A phenylalanine on a helix, with valines and leucines for company, gave this binding site its oily character. It belonged to the target, a YlxR domain-containing protein from Actinomycetes, and the binder facing it was a 116-residue nanobody. Every structure and outcome here was predicted by computer, and none was measured.

Target sequence: MRTCVGCRSRDLRSDLVRLVARTDDGPAGAAQTAVLVVDVRRSLPGRGAWLHPRMRCLELAERRHAFPRALRLRSALDASGVRQFLVGLGAE

Starting nanobody: QLQLVESGGGLVQAGGSMRLSCAASGTIDNYIMGWHRQAPGKQRELVAKIFGGFTRYDDSVKGRFTISRDNTKNTVYLQMNSLKVEDTAVYYCAAQNVNSGADTYWGQGTQVTVSS

Structure prediction before any mutation:
């Protein structure tokens, strides 16, 4: 069981997608935007956030600033890849 | 580049069943896999999508069609039951990378013809 960071409902891990933040290997010392990615195999290192694959849950999470809190991030966060994934899946 | 090859199409009587397969040239677990169809004179339309355990169906096929995947064989299936003449179309397999967004790979299509 995991909690969706969007709607805050608990659900089975099989009904949620795991999201992790990745930072690019950019130039040393450059402050970089963290990129939110879908962890398909649930094997990527680091703290994860769990989300129902629904556009409403993404929108709630963004409005509540839930991703930086859940992922313990201090940097700006780019969630556009997760949005593209949900559009591709045909999520509501 | 991922290559997709459909098979299993052909002629079937209305009320019958048919199973389509889509074989991928590589690992498919990073992709939203799907089936689309295009009837003569119509735009290509979504039939079904699958990513992991998540599925989505067009309303016209719900309850009759089932999408499934076998990641060990890099293959996606479409089981089509209770076929109707209006299901006649070319059926295309599609793959969209979950983290690379823009690229959709398509197969060549397989013809399904439902006779009354």

Residues are numbered sequentially along each chain, without an antibody numbering scheme. That phenylalanine was Phe85, and in the starting model all three of the nanobody's binding loops reached it, through Ile32 in CDR1, Phe51 in CDR2 and Val98 in CDR3. The binder's Phe54 covered another patch, around the target's Val17 and Pro53. Among the polar contacts, binder Asp29 formed a salt bridge with target Arg41, while binder Lys49, Arg56 and Asn99 made hydrogen bonds to the target's backbone.

A script chose the mutations. Each candidate was built from the best design so far, the incumbent, and then compared with it.

## Candidate 1: N99Y

Once N99Y was introduced, the nanobody became a far weaker binder in the prediction. Asn99, in CDR3, had rested against the target's strand residue Val38 and hydrogen-bonded to its backbone. With tyrosine there, the binder could not be placed reliably. A long aromatic side chain probably could not reproduce the small amide's bond, and the starting design remained the incumbent.

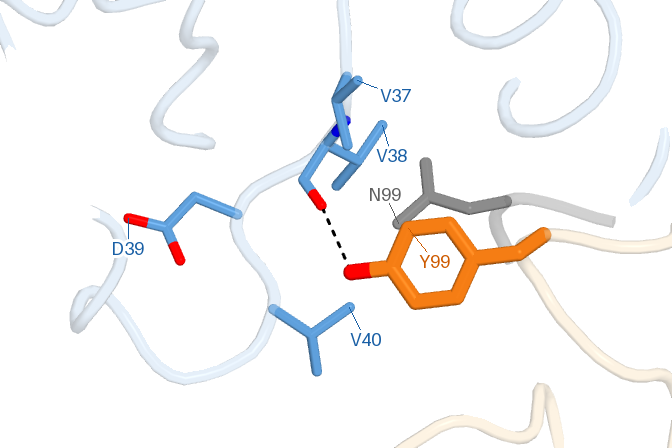
N99Y, with the old side chain in gray, the new one in orange, and target residues Val37, Val38, Asp39 and Val40 in blue. Here and below, any dashes link polar atoms that lie close in one sampled model; the text counts only contacts that most of the models share.

## Candidate 2: F51Y

F51Y was likely a setback, and it was not kept. Phe51, in CDR2, lay against the target's Val40 and Phe85, as did the tyrosine, and binder Val98 even picked up a contact with Val40. The contacts therefore did not explain the loss, though bringing a hydroxyl into such a greasy patch may have carried a cost.

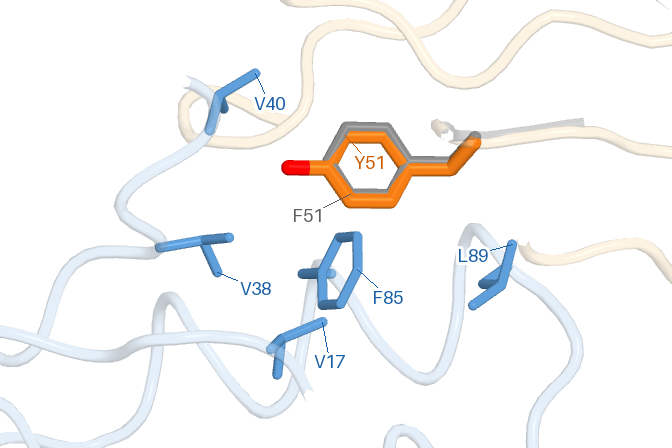
F51Y among the target's Val17, Val38, Val40, Phe85 and Leu89.

## Candidate 3: G101A

The G101A variant was predicted to engage the target more strongly than the incumbent did, and it took over. Both glycine and alanine at this CDR3 position only grazed the target's Gln84, so no new contact accounted for the gain. Alanine allows fewer backbone conformations than glycine and may have steadied the loop.

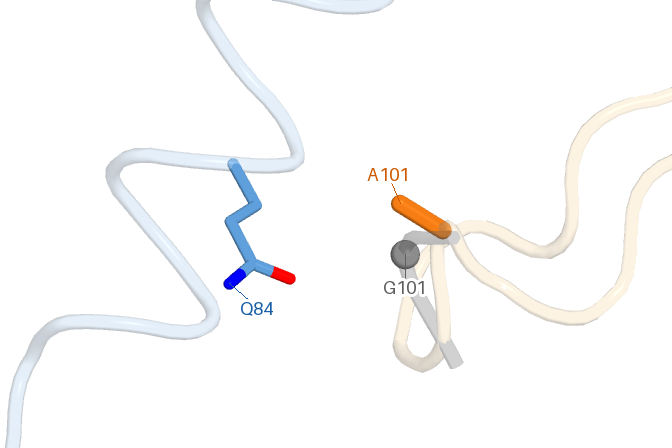
G101A beside the target's Gln84.

## Candidate 4: F51L

With F51L in place, predicted binding became much weaker, and the mutation was dropped. Leucine still met the target's Val40 and Phe85, but binder Val98 lost a contact with target Val38 that it had in the incumbent. Being hydrophobic was apparently not enough here: a smaller, branched side chain may have filled the space less well than a flat ring.

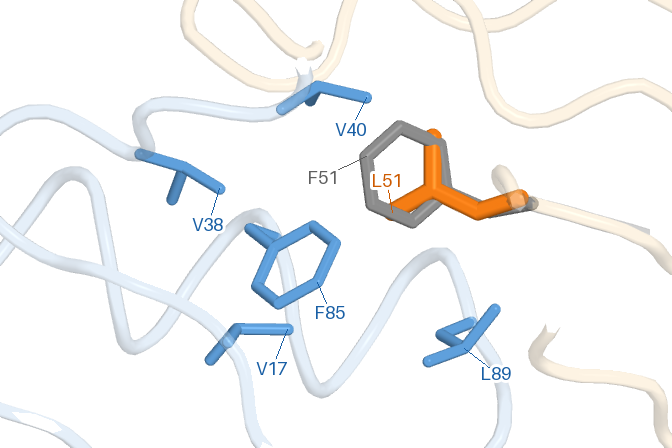
F51L with the target's Val17, Val38, Val40, Phe85 and Leu89.

## Candidate 5: V98M

V98M was likely a major setback. The incumbent's Val98 sat against the target's Val38 and Phe85, bridging a strand and a helix, whereas the methionine variant had no dependable bound arrangement. Methionine is also nonpolar, but it is longer and more flexible, and it may have been a poor fit for a space that suited valine. Val98 stayed.

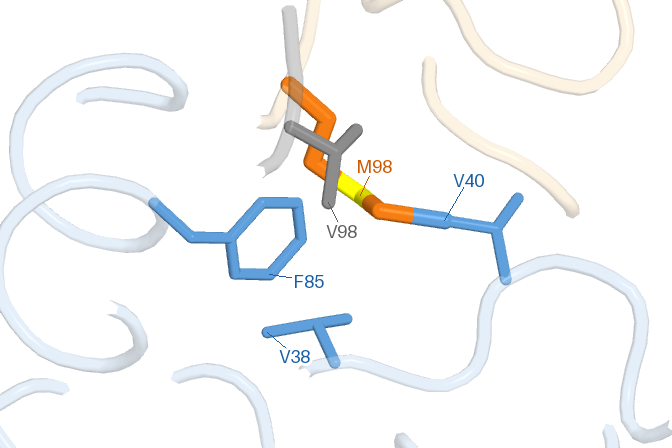
V98M near the target's Val38, Val40 and Phe85.

## Candidate 6: N99T

The N99T variant engaged the target far less strongly than the incumbent did, according to the prediction. Asn99 had bonded to the backbone of target Val38, and with threonine no trustworthy complex emerged. Threonine can form hydrogen bonds too, but its hydroxyl sits closer to the main chain and perhaps fell short. The mutation was discarded.

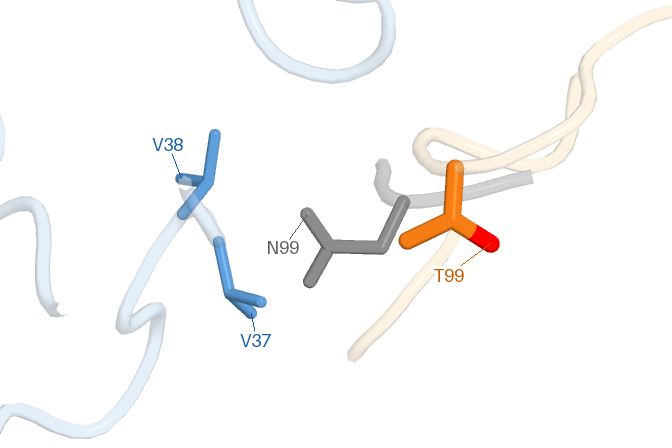
N99T next to the target's Val37 and Val38.

## Candidate 7: N30Y

Once N30Y was introduced, the nanobody became a tighter binder in the model. Asn30, in CDR1, had hardly reached the target's loop residues Val40 and Arg41. Tyrosine lay against both and made a hydrogen bond to Arg41. Its broad ring and polar tip plausibly suited a spot where a hydrophobic residue adjoined a charged one. N30Y joined G101A in the incumbent.

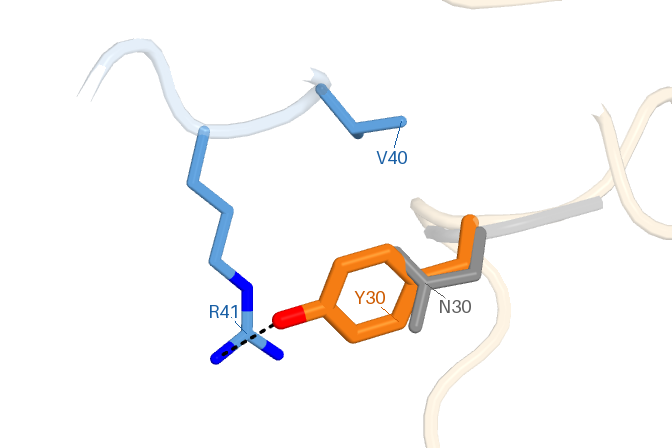
N30Y alongside the target's Val40 and Arg41.

## Candidate 8: F51L on a new background

F51L, now tried with Tyr30 present, was again likely a large setback. Phe51 had leaned on the target's Val40 and Phe85, and this time the leucine variant could not be positioned with any confidence. The gain in CDR1 did not seem to make the CDR2 ring dispensable, and Phe51 was retained.

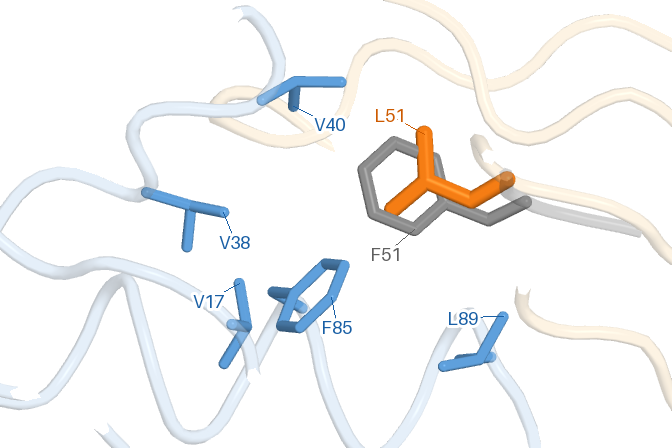
F51L shown with target residues Val17, Val38, Val40, Phe85 and Leu89.

## Candidate 9: F54M

The F54M variant was computed to engage the target less strongly than the incumbent did. Phe54, in CDR2, spread across the target's Asp15, Leu16, Val17 and Pro53, while methionine held on to Pro53 alone. A slim chain presumably could not cover the same breadth of surface as a ring, and the incumbent stood.

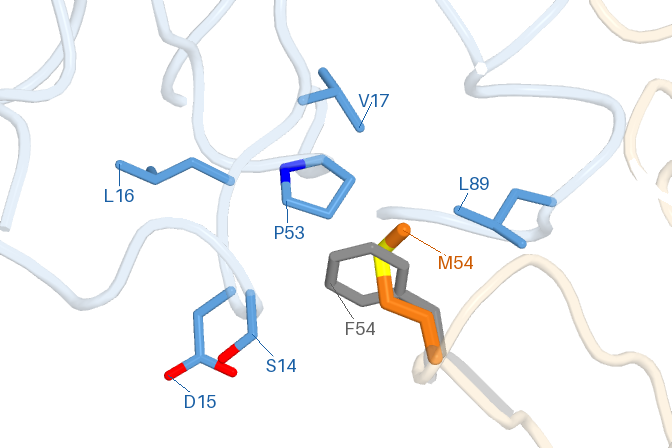
F54M with the target's Ser14, Asp15, Leu16, Val17, Pro53 and Leu89.

## Candidate 10: N99S

Introducing N99S made the nanobody a far weaker predicted binder. In the incumbent, Asn99 by now touched the target's Val37 as well as Val38, and it still made its backbone hydrogen bond. Serine left the binding geometry uncertain and was rejected. Like threonine, it suggested that a short hydroxyl side chain was no substitute for the amide.

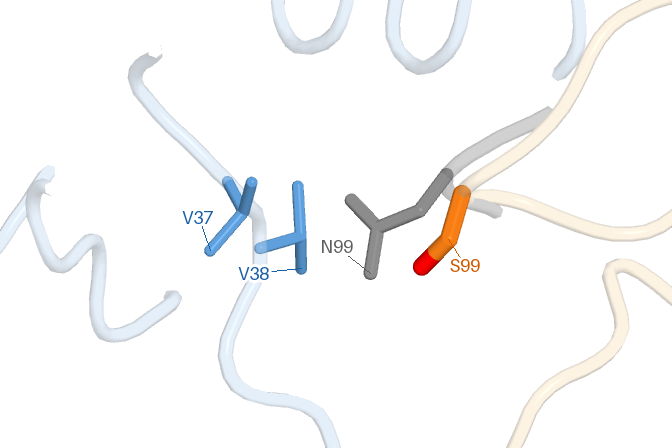
N99S beside the target's Val37 and Val38.

## Candidate 11: V98G

V98G was likely a severe setback and went no further. It removed the side chain that had contacted the target's Val38 and Phe85, and no convincing bound structure remained. Glycine may also have loosened CDR3. Taken with methionine, the result pointed to a need for compact hydrophobic bulk at this position.

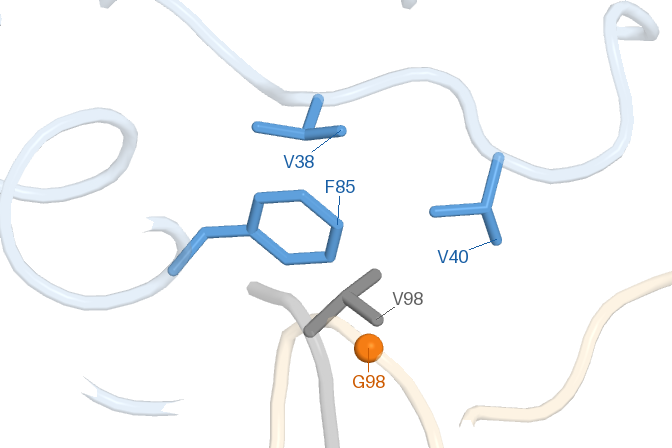
V98G with the target's Val38, Val40 and Phe85.

## Candidate 12: N99L

The N99L variant was expected to bind far less strongly than the incumbent, and it was set aside. Leucine is close to asparagine in shape and might seem a natural partner for the target's Val37 and Val38, yet it yielded no reliable complex. Its side chain cannot make Asn99's hydrogen bond to the Val38 backbone, which probably mattered more than added greasiness.

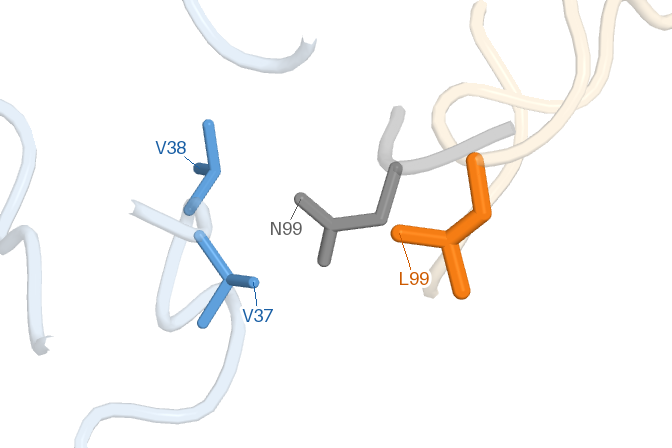
N99L near the target's Val37 and Val38.

## Candidate 13: N99V

Once N99V was made, modelled binding became far weaker. Where Asn99 had nestled against the target's Val37 and Val38, the valine variant's placement was too uncertain to interpret. Valine has no polar group to offer the strand's backbone, so it likely shared leucine's problem despite being smaller. The incumbent was unchanged.

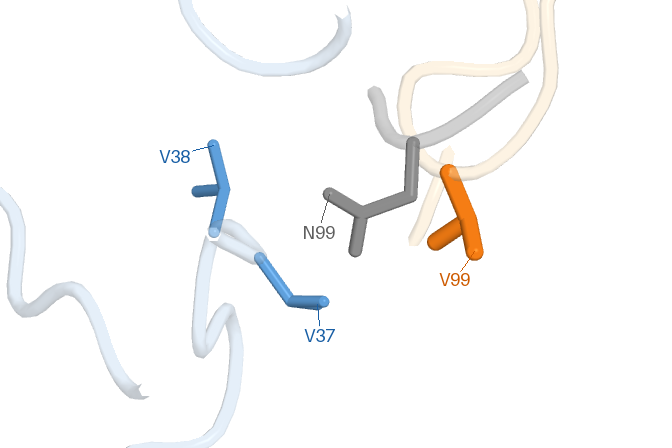
N99V alongside the target's Val37 and Val38.

## Candidate 14: K49W

K49W was likely a big step backward and was not adopted. Lys49, in CDR2, touched Gly88 and Leu89 at the end of the target's helix and hydrogen-bonded to the Gly88 backbone. Tryptophan gave up Gly88, kept the Leu89 contact and bonded to that residue's backbone instead. This modest exchange hardly explained so large a loss, although the bulky ring may have been hard to accommodate.

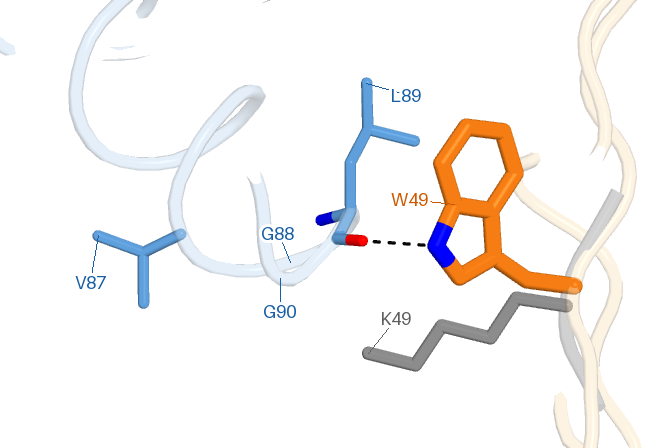
K49W beside the target's Val87, Gly88, Leu89 and Gly90.

## Candidate 15: I32R

The I32R variant was predicted to hold the target much less strongly than the incumbent did. Ile32, in CDR1, fitted against the target's Phe85, Gly88 and Leu89, a nonpolar face of the helix. With arginine, no credible binding mode was found. Burying a long, charged side chain there would probably be costly, and Ile32 stayed.

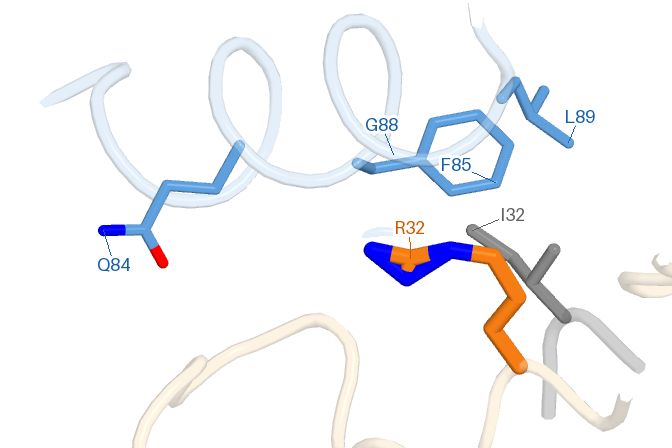
I32R with the target's Gln84, Phe85, Gly88 and Leu89.

## Candidate 16: I32Y

With I32Y introduced, the nanobody again became a far weaker binder by prediction. No well-defined complex replaced the one in which Ile32 met the target's Phe85, Gly88 and Leu89. Because tyrosine is uncharged, charge alone could not explain both losses at this position. Arginine and tyrosine may each have been too large or too polar, and neither was kept.

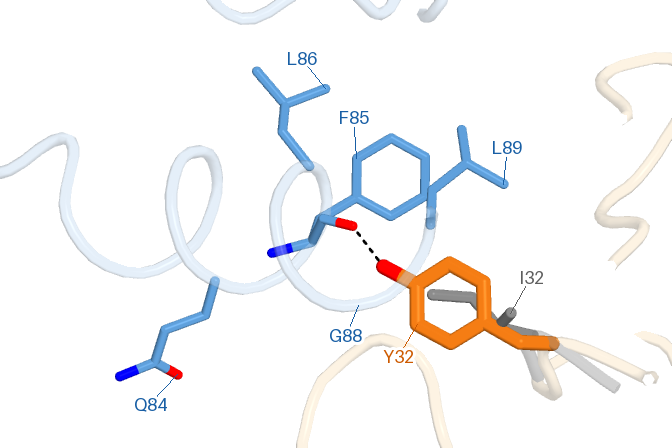
I32Y near the target's Gln84, Phe85, Leu86, Gly88 and Leu89.

## Candidate 17: K49I

K49I was likely a wash, so the incumbent kept its place. Isoleucine maintained contact with the target's Leu89 but lost both the packing and the backbone hydrogen bond that lysine had made at Gly88. Either that bond and the positive charge contributed little, or a compact side chain made up for them.

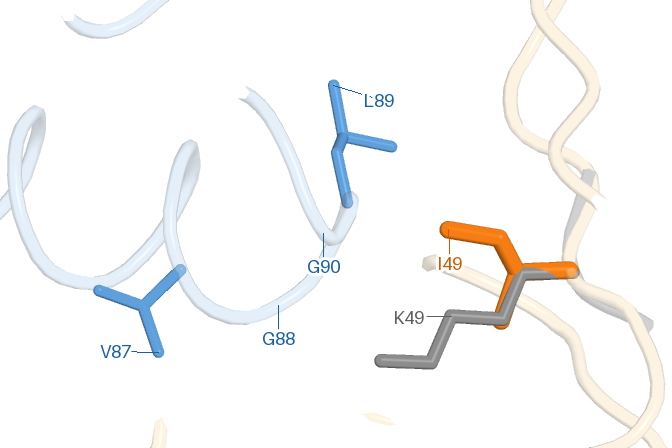
K49I next to the target's Val87, Gly88, Leu89 and Gly90.

## Candidate 18: N99P

The N99P variant engaged the target far less strongly than the incumbent in the model, and it was discarded. The binder shifted, with residue 99 leaving the target's Val37 and Val38 for Phe85 and Gly88. Binder Lys49 gained a hydrogen bond to the backbone of target Leu89, and binder Phe51 reached target Pro53 and Leu89.

In exchange, the binder's Asp29 lost its salt bridge to Arg41, and its Ile32 came away from Phe85 and Gly88. Proline cannot donate a hydrogen bond and constrains the backbone, so it may have removed an anchor that kept the wider interface aligned.

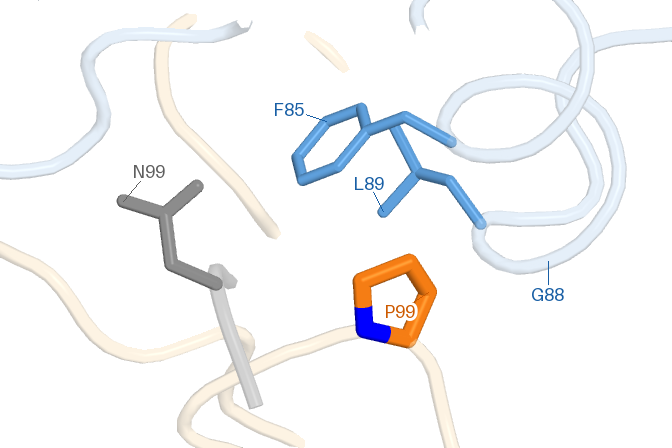
N99P, with the old binder overlaid on the new pose, near the target's Phe85, Gly88 and Leu89.

## Candidate 19: K49T

Once K49T was introduced, the nanobody became a tighter predicted binder and the new incumbent. Threonine gave up lysine's contacts with target Gly88, stayed against Leu89 and hydrogen-bonded to its backbone. Elsewhere, binder Phe51 gained contact with target Val38, binder Gln96 bonded to the backbone of target Gln84, and binder Ala101 settled against that same glutamine.

Tryptophan had made the same local contacts and fared far worse, so the Leu89 bond could not be the whole story. A reading that fitted isoleucine as well was that threonine supplied the bond from a side chain small enough to let the surrounding surfaces close up.

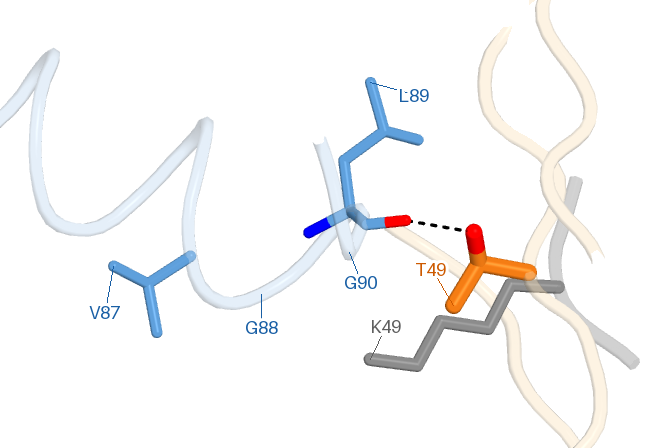
K49T alongside the target's Val87, Gly88, Leu89 and Gly90.

## What this target wants from a binder

The best design overall carried N30Y/K49T/G101A and was predicted to bind far better than the starting nanobody.

Final sequence: QLQLVESGGGLVQAGGSMRLSCAASGTIDYYIMGWHRQAPGKQRELVATIFGGFTRYDDSVKGRFTISRDNTKNTVYLQMNSLKVEDTAVYYCAAQNVNSAADTYWGQGTQVTVSS

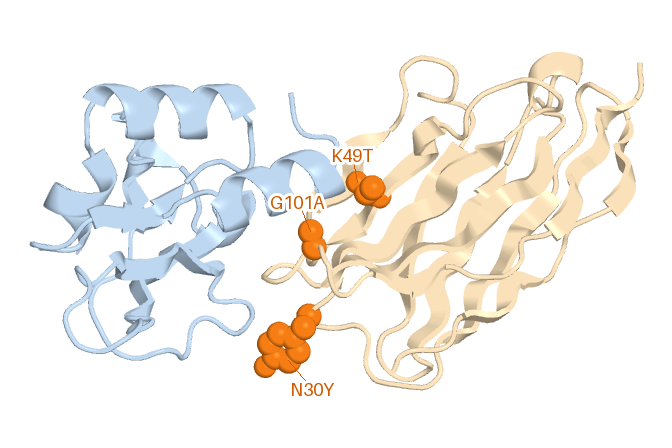
The whole final complex, with the target in pale blue, the binder in pale orange and the side chains of N30Y/K49T/G101A as orange spheres.

The predictions favored a closely fitted hydrophobic core around the target's Phe85, made of the binder's compact Ile32 and Val98 and the plain aromatic ring of Phe51. They also favored a ring at binder position 54, spanning the target's Asp15 to Val17 and Pro53. At binder position 99 they preferred asparagine, bonded to the backbone of target Val38, and every replacement tried was far worse.

Around that core, the favored choices were tyrosine at 30, against the target's Val40 and Arg41; a small, hydrogen-bonding threonine at 49, facing its Leu89; and alanine at 101, beside its Gln84. In the confidently predicted final interface, binder Asp29 kept its salt bridge to target Arg41, while binder Arg56 and Gln96 bonded to the target's backbone at Pro53 and Gln84, respectively. Those binder positions were never mutated, so their importance remained untested.

The changes to avoid, by these predictions, were large or charged side chains at binder position 32, tryptophan at 49, an added hydroxyl at 51, loss of the ring at 51 or 54, a longer or missing side chain at 98, and giving up the amide at 99.